User: The target is an N-terminal domain-containing protein from the Parcubacteria group: MKQVKEVLVSPYRGSETTYEMVKEQIEARWGEECAEEFDPHTDAMPFSSWLAQGYVVKKGQKALKSVTFVEVKDENDKVVKKIRQTVNLFHKRQVEKMT

The starting antibody Fv, numbered sequentially along each chain, is: VH: QVQLVQSGAEVKKPGASVKVSCKASGYNVIYYYMNWVRQAPGQGLEWMGDINFRDGSTQYDKKFQGRVTMTRDTSISTAYMELSRLRSDDTAVYYCARSGGGRSRRTGFSVWGQGTTVTVSS VL: DIQMTQSPSFLSASVGDRVTITCRASQGISNKLAWYQQKPEKAPKRLIYAASKLYSGVPSRFSGSGSGTEFTLTISSLQPEDFATYYCQQNYSYPYTFGQGTKLEIK

The two are predicted to dock like this:
Amino acid sequence: MKQVKEVLVSPYRGSETTYEMVKEQIEARWGEECAEEFDPHTDAMPFSSWLAQGYVVKKGQKALKSVTFVEVKDENDKVVKKIRQTVNLFHKRQVEKMT
Amino acid sequence: QVQLVQSGAEVKKPGASVKVSCKASGYNVIYYYMNWVRQAPGQGLEWMGDINFRDGSTQYDKKFQGRVTMTRDTSISTAYMELSRLRSDDTAVYYCARSGGGRSRRTGFSVWGQGTTVTVSS
Amino acid sequence: DIQMTQSPSFLSASVGDRVTITCRASQGISNKLAWYQQKPEKAPKRLIYAASKLYSGVPSRFSGSGSGTEFTLTISSLQPEDFATYYCQQNYSYPYTFGQGTKLEIK
């Protein structure tokens, strides 16, 4: 059976374009100072990543939009294409620690 | 929490070089520029140049071009400024100061080091 | 290079006064101007960025205005701790030049 295995690529891998995409949304919502302090590795991540660290998204919060690339691999783990996908991120201001 | 800590005061003779360090903590350095600003006794602030932590690229004020070298070491979150062929009018306090990357490059300098006094006397 | 000229160079005022410091750029810089406060033997602190935006933790008596070539810093009710030298800085283009400073003294 020759099934291509889909592999999720991390939503942030140091891409300057993705960093600026998210930073622009942070600026629009919370201002230039908040955007200036933005660290894409720690300050915005998917809901599941926040949950794994013991945090939940506050009620009514709207996601920040980013992109990731999902690698499609063949049966030998060779990448045959990349699929662009939208990713929902939540900023640290939008989360609270689970009690 | 965000902090820039500079190396200690230096006393130098004319013609020597000085290398000032600036260690950053509390943030991820690769998303920011480090600026160097000096202030002679009783004088105003003078921008010398900056360095992009991500790729090490630099911009220098033409006044210092040929005498200044700015470097960084991302593994220890430290920026360096070296000024060569010192003369007495290089006596000043030298500051490092962080500025943002991308869209934030134009919002000024959010965090400053404590300053390093460099005295050049014969 | 863009020259930044502050006025006045020295200012003497009383606690409670409204104080205005001006900064002129030699060419248009949009709103790419920051204001700093520096006390003796201390590093500068950013008060205002983007000409008019107050940095967090800065008292609300400070405000900035202007765009293009003319900018002002206003202290609406001067306090004893406001004794300092104030600098404007353009962040529009390299080199990121500062004004010469305004020393604020209290009578």

Model: All structures and binding effects discussed here come from computation, not measurement.

User: The first mutant has leucine in place of heavy Tyr32, arginine in place of heavy Ser104 and serine in place of light Tyr49. On the target, Tyr32 hydrogen-bonds to the Glu36 and Glu37 backbone, Ser104 contacts Lys23 and Glu36, and Tyr49 lies against Glu32 and Glu33. Is it predicted to bind less well than the starting design?

Model: Yes, less well. Its placement is uncertain, so the new contacts are unknown. Losing two interface tyrosines may matter, but no mutation can be singled out.

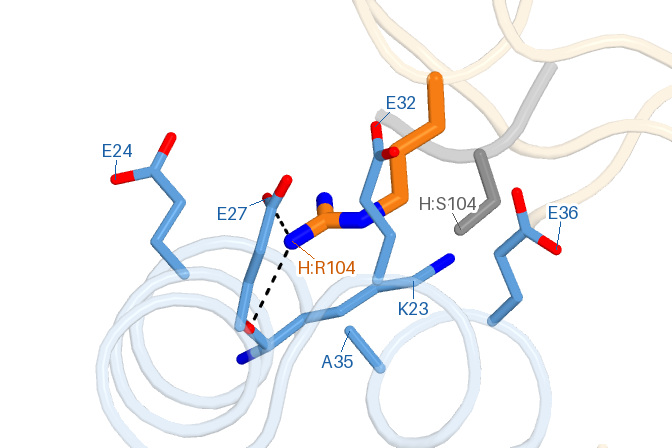
Arginine in place of heavy Ser104 near target Lys23, Glu27 and Glu36, with the old side chain gray, the new one orange and target residues blue. These views use one predicted model apiece and draw its polar contacts as dashes; a bond that most other predictions lack is treated as absent in the text.

User: Heavy Gly100 grazes target Glu36. How is a mutant with alanine in its place predicted to fare?

Model: It fares better and becomes the running best. Alanine also only grazes Glu36, while heavy Arg103 and Ser104 stop resting against target Glu24 and Glu36, respectively. The contacts don't explain the gain, though alanine may steady the CDR-H3 loop.

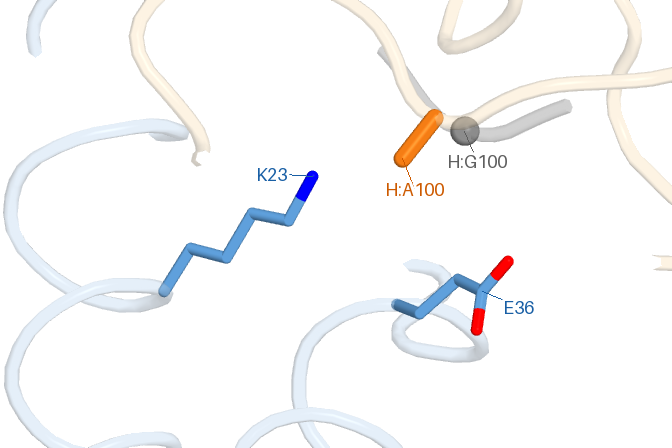
Alanine in place of heavy Gly100, with target Lys23 and Glu36.

User: Assume phenylalanine in place of heavy Tyr31, glycine in place of heavy Arg54 and aspartate in place of light Tyr49. Tyr31 sits against target Tyr19, Pro40 and His41, Arg54 hydrogen-bonds to target Gly14's backbone, and Tyr49 covers target Glu32 and Glu33. Is binding predicted to drop?

Model: Yes, sharply, and no reliable binding arrangement emerges. Aspartate beside two glutamates is a plausible source of repulsion, although the other mutations also remove hydrogen-bonding groups.

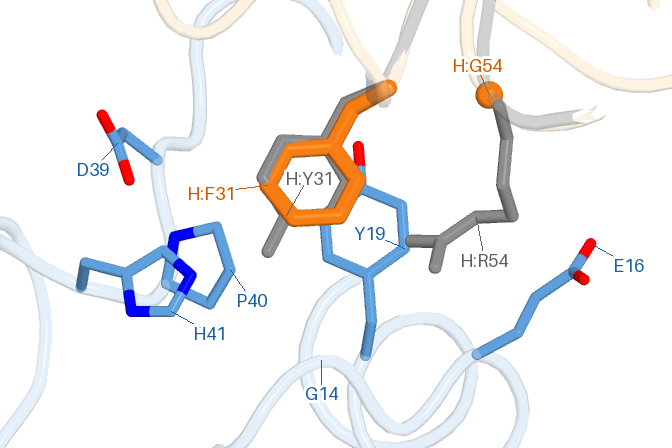
Phenylalanine in place of heavy Tyr31 and glycine in place of heavy Arg54, overlaid on the earlier pose near target Gly14, Tyr19 and His41.

User: Take asparagine in place of heavy Gly102, lysine in place of heavy Arg103 and threonine in place of heavy Ser110. The glycine skims target Glu16 and Glu20, the arginine contacts Glu20, and the serine hydrogen-bonds to target Glu36. Is predicted binding diminished?

Model: Yes, greatly. The complex is too uncertain to show why. Two of these mutations are conservative, but together the three may disturb the shape of CDR-H3.

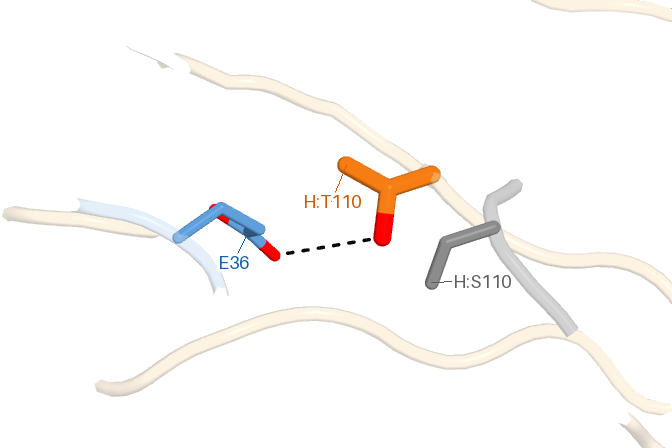
Threonine in place of heavy Ser110, with target Glu36.

User: Consider valine in place of heavy Tyr31, phenylalanine in place of heavy Arg54 and histidine in place of heavy Gly108. The tyrosine meets target Tyr19, Pro40 and His41, the arginine reaches target Gly14, and the glycine brushes target Glu36. Is this mutant expected to bind less well than the running best?

Model: Yes, far less well, with no trustworthy pose. Valine is probably too short to cover the tyrosine's patch, but its share of the loss is unclear.

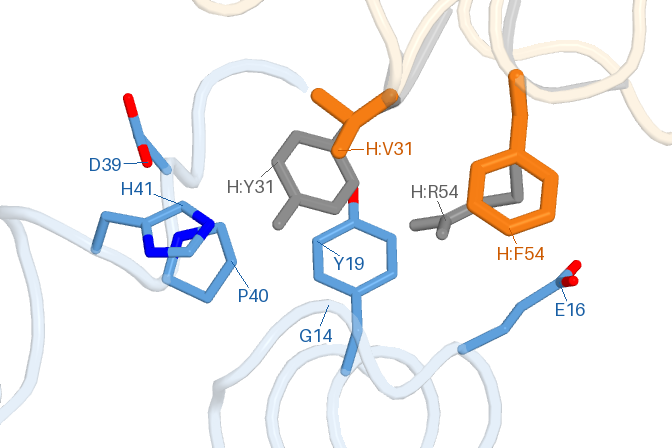
Valine in place of heavy Tyr31 and phenylalanine in place of heavy Arg54, overlaid on the earlier pose near target Gly14, Pro40 and His41.

User: How do the predictions rate leucine in place of heavy Gly101, alanine in place of heavy Gly102 and aspartate in place of heavy Ser104? The glycines lightly touch the target around Glu16, Glu20 and Lys23, and the serine hydrogen-bonds to Lys23.

Model: That mutant fares much worse, and its contacts can't be assigned. Added negative charge may suit this acidic surface poorly, and replacing both glycines could restrict the loop.

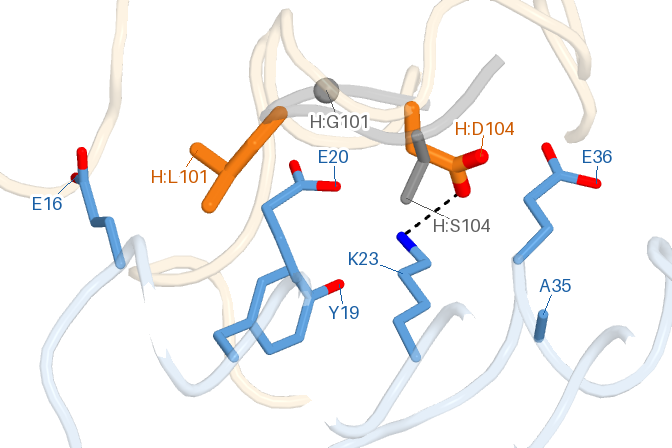
Aspartate in place of heavy Ser104 and leucine in place of heavy Gly101, with target Glu20, Lys23 and Glu36.

User: Assume threonine in place of both heavy Asn28 and heavy Ser104, and lysine in place of heavy Arg105. Asn28 skims target Asp39 and His41, Ser104 bonds to target Lys23, and Arg105 forms salt bridges with target Glu27 and Glu32. Is binding predicted to drop?

Model: No, it's predicted to stay about level, so the running best is unchanged. Heavy Thr28 hydrogen-bonds to Asp39, and heavy Thr104 keeps the Lys23 bond while reaching target Ala35 and Glu36. Heavy Lys105 finds no lasting partner, so gains and losses may cancel.

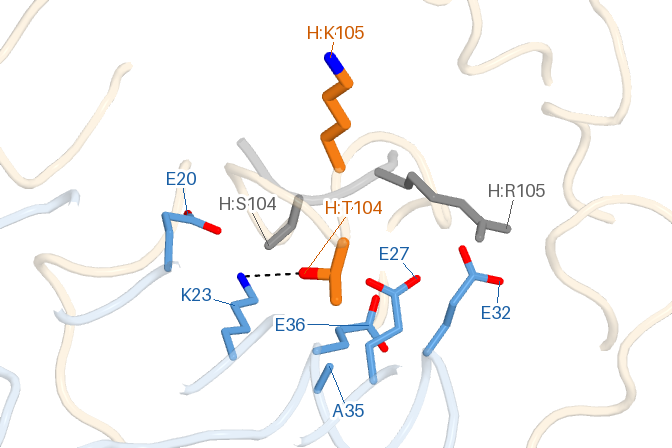
Threonine in place of heavy Ser104 and lysine in place of heavy Arg105, with target Lys23, Glu27 and Glu32.

User: Take glutamate in place of heavy Arg54, arginine in place of heavy Ser110 and asparagine in place of light Ser56. The originals hydrogen-bond to target Gly14, Glu36 and Glu33, respectively. Is modelled binding diminished?

Model: Yes, severely, and the antibody has no dependable placement. The new glutamate might repel target Glu16, or arginine might not fit the serine's space.

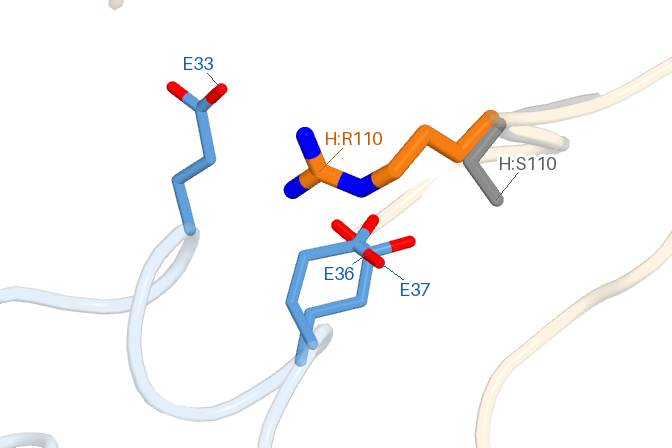
Arginine in place of heavy Ser110, overlaid on the earlier pose near target Glu33, Glu36 and Glu37.

User: Heavy Gly102 only brushes target Glu16 and Glu20. With phenylalanine in its place, is the mutant predicted to bind less well than the running best?

Model: Yes, less well. Where the ring would settle is unclear. The loop, in its present sequence context, may struggle to accommodate it.

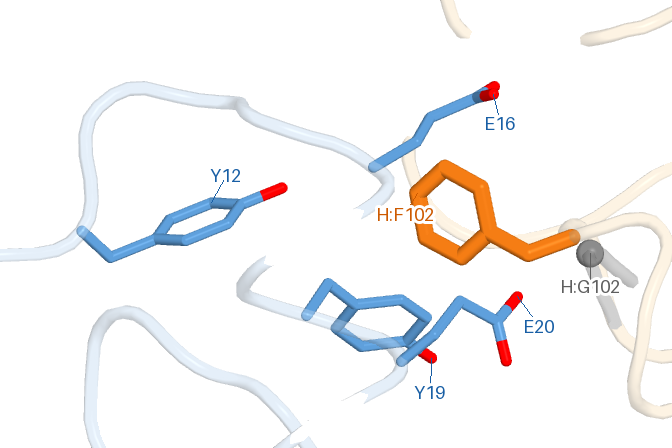
Phenylalanine in place of heavy Gly102, with target Glu16, Tyr19 and Glu20.

User: Consider asparagine in place of heavy Arg98, alanine in place of heavy Gly102 and serine in place of heavy Arg105. Arg98 pairs with target Glu37, Gly102 skims target Glu16 and Glu20, and Arg105 pairs with target Glu27 and Glu32. How is this mutant expected to fare?

Model: It fares far worse, without a clear binding geometry. Removing two salt-bridging arginines probably weakens attraction to the glutamates, though the alanine could contribute.

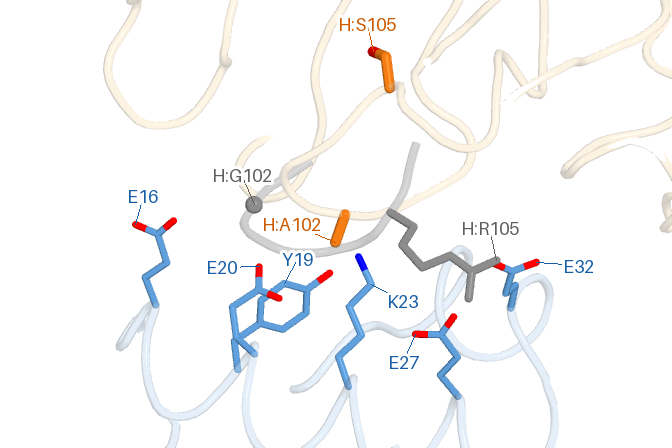
Alanine in place of heavy Gly102 and serine in place of heavy Arg105, overlaid on the earlier pose near target Glu20, Glu27 and Glu32.

User: Assume tryptophan in place of heavy Ser104, which touches and hydrogen-bonds to target Lys23. Is binding predicted to drop?

Model: No, it's predicted to stay roughly level, and the mutation isn't kept. Tryptophan spreads over target Glu20, Lys23, Glu24 and Ala35 and hydrogen-bonds to Glu27. Heavy Tyr32 gains contacts too, but heavy Arg98 shifts from target Glu37 to Glu36, which loses its bonds to heavy Thr107 and light Arg46. That rearrangement may offset the extra packing.

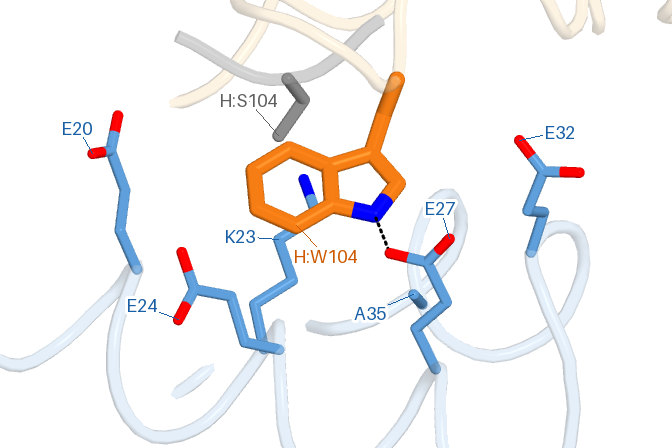
Tryptophan in place of heavy Ser104 near target Lys23, Glu24 and Glu27, with the old binder overlaid on the new pose.

User: Take arginine in place of heavy Asn28, methionine in place of heavy Tyr31 and histidine in place of heavy Gly108. Asn28 grazes target Asp39 and His41, Tyr31 rests on target Tyr19, Pro40 and His41, and Gly108 brushes target Glu36. Is predicted binding diminished?

Model: Yes, by a wide margin. No convincing complex is available to explain it, but losing the tyrosine and crowding the glycine's position are both possible causes.

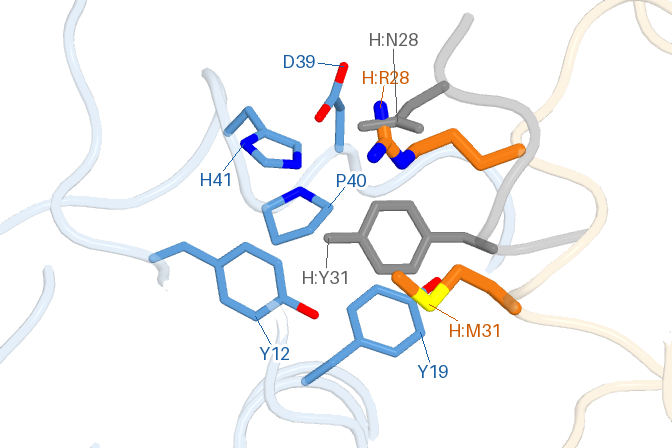
Methionine in place of heavy Tyr31 and arginine in place of heavy Asn28, with target Tyr19, Asp39 and His41.

User: Consider phenylalanine in place of heavy Gly102, serine in place of heavy Gly108 and arginine in place of light Lys32. Gly102 skims target Glu16 and Glu20, Gly108 skims target Glu36, and Lys32 has no stable target contact. Is this mutant predicted to bind less well than the running best?

Model: No, it's predicted to bind better, and all three mutations join heavy Ala100 in the running best. Heavy Phe102 lies against target Lys23, Glu27, Glu32 and Ala35, while heavy Ser108 hardly engages Glu36. Light Arg32 takes over the salt bridge to target Glu32 from light Lys53. Since phenylalanine alone fares worse, one or both companions seem to matter, perhaps by helping the ring settle.

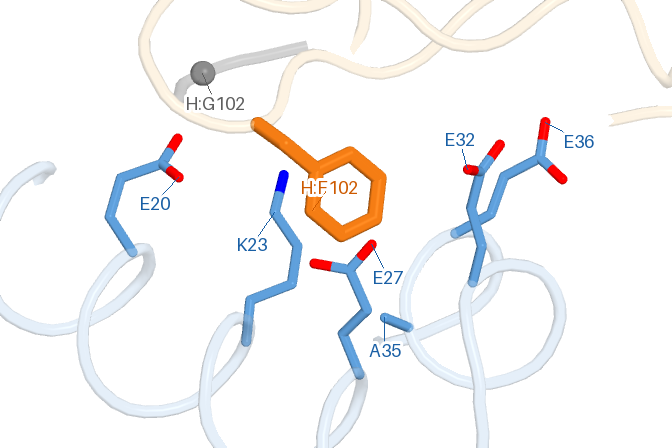
Phenylalanine in place of heavy Gly102 near target Lys23, Glu27 and Ala35, with the old binder overlaid on the new pose.

User: Heavy Tyr31 still rests on target Tyr19, Pro40 and His41, hydrogen-bonding to the histidine. How is methionine in its place predicted to fare by itself?

Model: It fares worse, so tyrosine stays. Methionine reaches Tyr19 and Pro40 but loses His41, and heavy Arg54 lets go of target Gly14. This patch appears to prefer a ring with a hydroxyl to a flexible nonpolar chain.

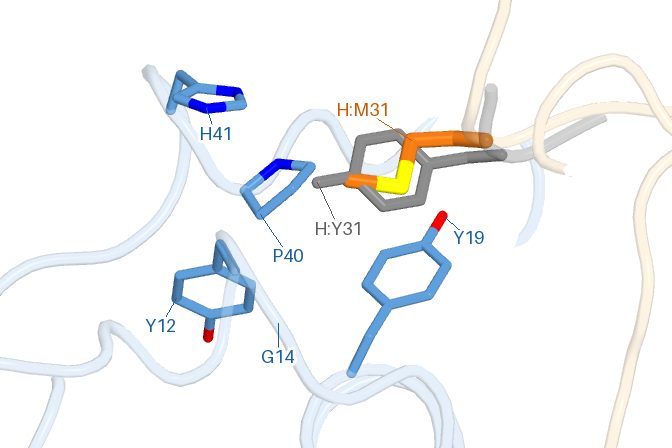
Methionine in place of heavy Tyr31, with target Tyr19, Pro40 and His41.

User: Assume lysine in place of both heavy Arg54 and heavy Arg105, and arginine in place of heavy Gly101. Arg54 bonds to target Gly14's backbone, Arg105 pairs with target Glu27 and Glu32, and Gly101's backbone bonds to target Lys23. Is binding predicted to drop?

Model: No, it's predicted to rise, making this the running best. Heavy Lys54 and Arg101 both form salt bridges with target Glu16, and the Lys23 bond survives. Heavy Lys105 keeps both glutamate partners here. Heavy Phe102 trades target Glu32 for Glu36, which heavy Thr107 releases. Engaging Glu16 plausibly drives the gain, though no mutation is isolated.

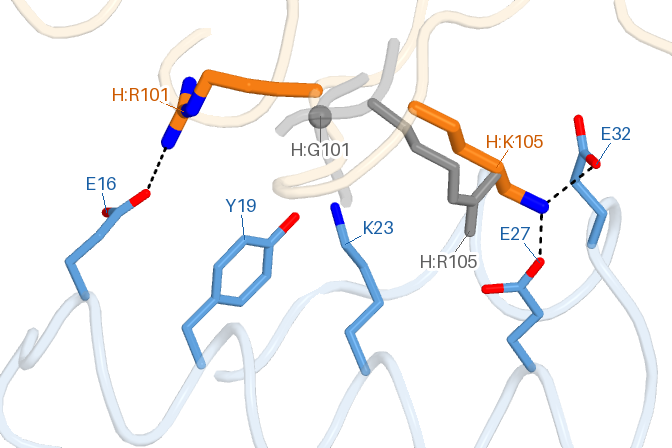
Lysine in place of heavy Arg105 and arginine in place of heavy Gly101, with target Glu16, Glu27 and Glu32.

User: Which design is best overall?

Model: That latest mutant, which is predicted to bind far better than the start, with moderate confidence in its interface. It carries heavy Lys54, Ala100, Arg101, Phe102, Lys105 and Ser108, plus light Arg32: VH: QVQLVQSGAEVKKPGASVKVSCKASGYNVIYYYMNWVRQAPGQGLEWMGDINFKDGSTQYDKKFQGRVTMTRDTSISTAYMELSRLRSDDTAVYYCARSARFRSKRTSFSVWGQGTTVTVSS VL: DIQMTQSPSFLSASVGDRVTITCRASQGISNRLAWYQQKPEKAPKRLIYAASKLYSGVPSRFSGSGSGTEFTLTISSLQPEDFATYYCQQNYSYPYTFGQGTKLEIK

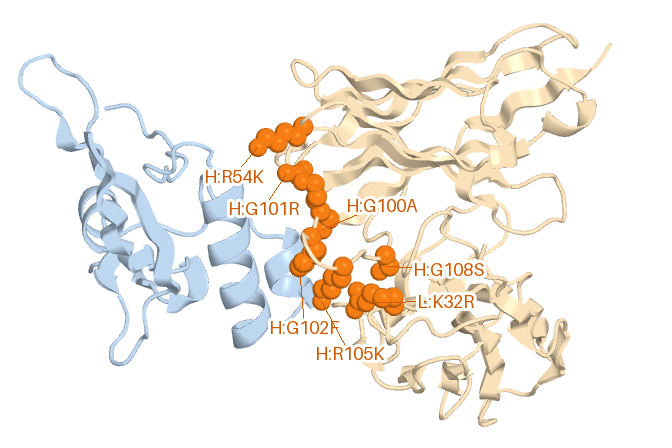
The final complex, with the target pale blue, the binder pale orange and side chains that differ from the start as orange spheres.

User: What does this target want from a binder?

Model: The predictions favor positive side chains facing its glutamates. Heavy Lys54 and Arg101 meet target Glu16, heavy Arg103 meets Glu20 and Glu24, heavy Lys105 meets Glu27 and Glu32, and heavy Arg98 meets Glu37. Light Arg32 and Arg46 pair with target Glu32 and Glu36, respectively.

They also favor tyrosine at heavy 31, against target Tyr19, Pro40 and His41, and alanine at heavy 100. Light Tyr49, Tyr55 and Ser56 remain around target Glu33. Phenylalanine at heavy 102 is favored only alongside its companion mutations, and extra bulk at heavy 104 brings no net gain. The predictions argue against replacing heavy Tyr31 and, on evidence from combined mutations only, against adding acidic residues or neutralizing the salt-bridging positions.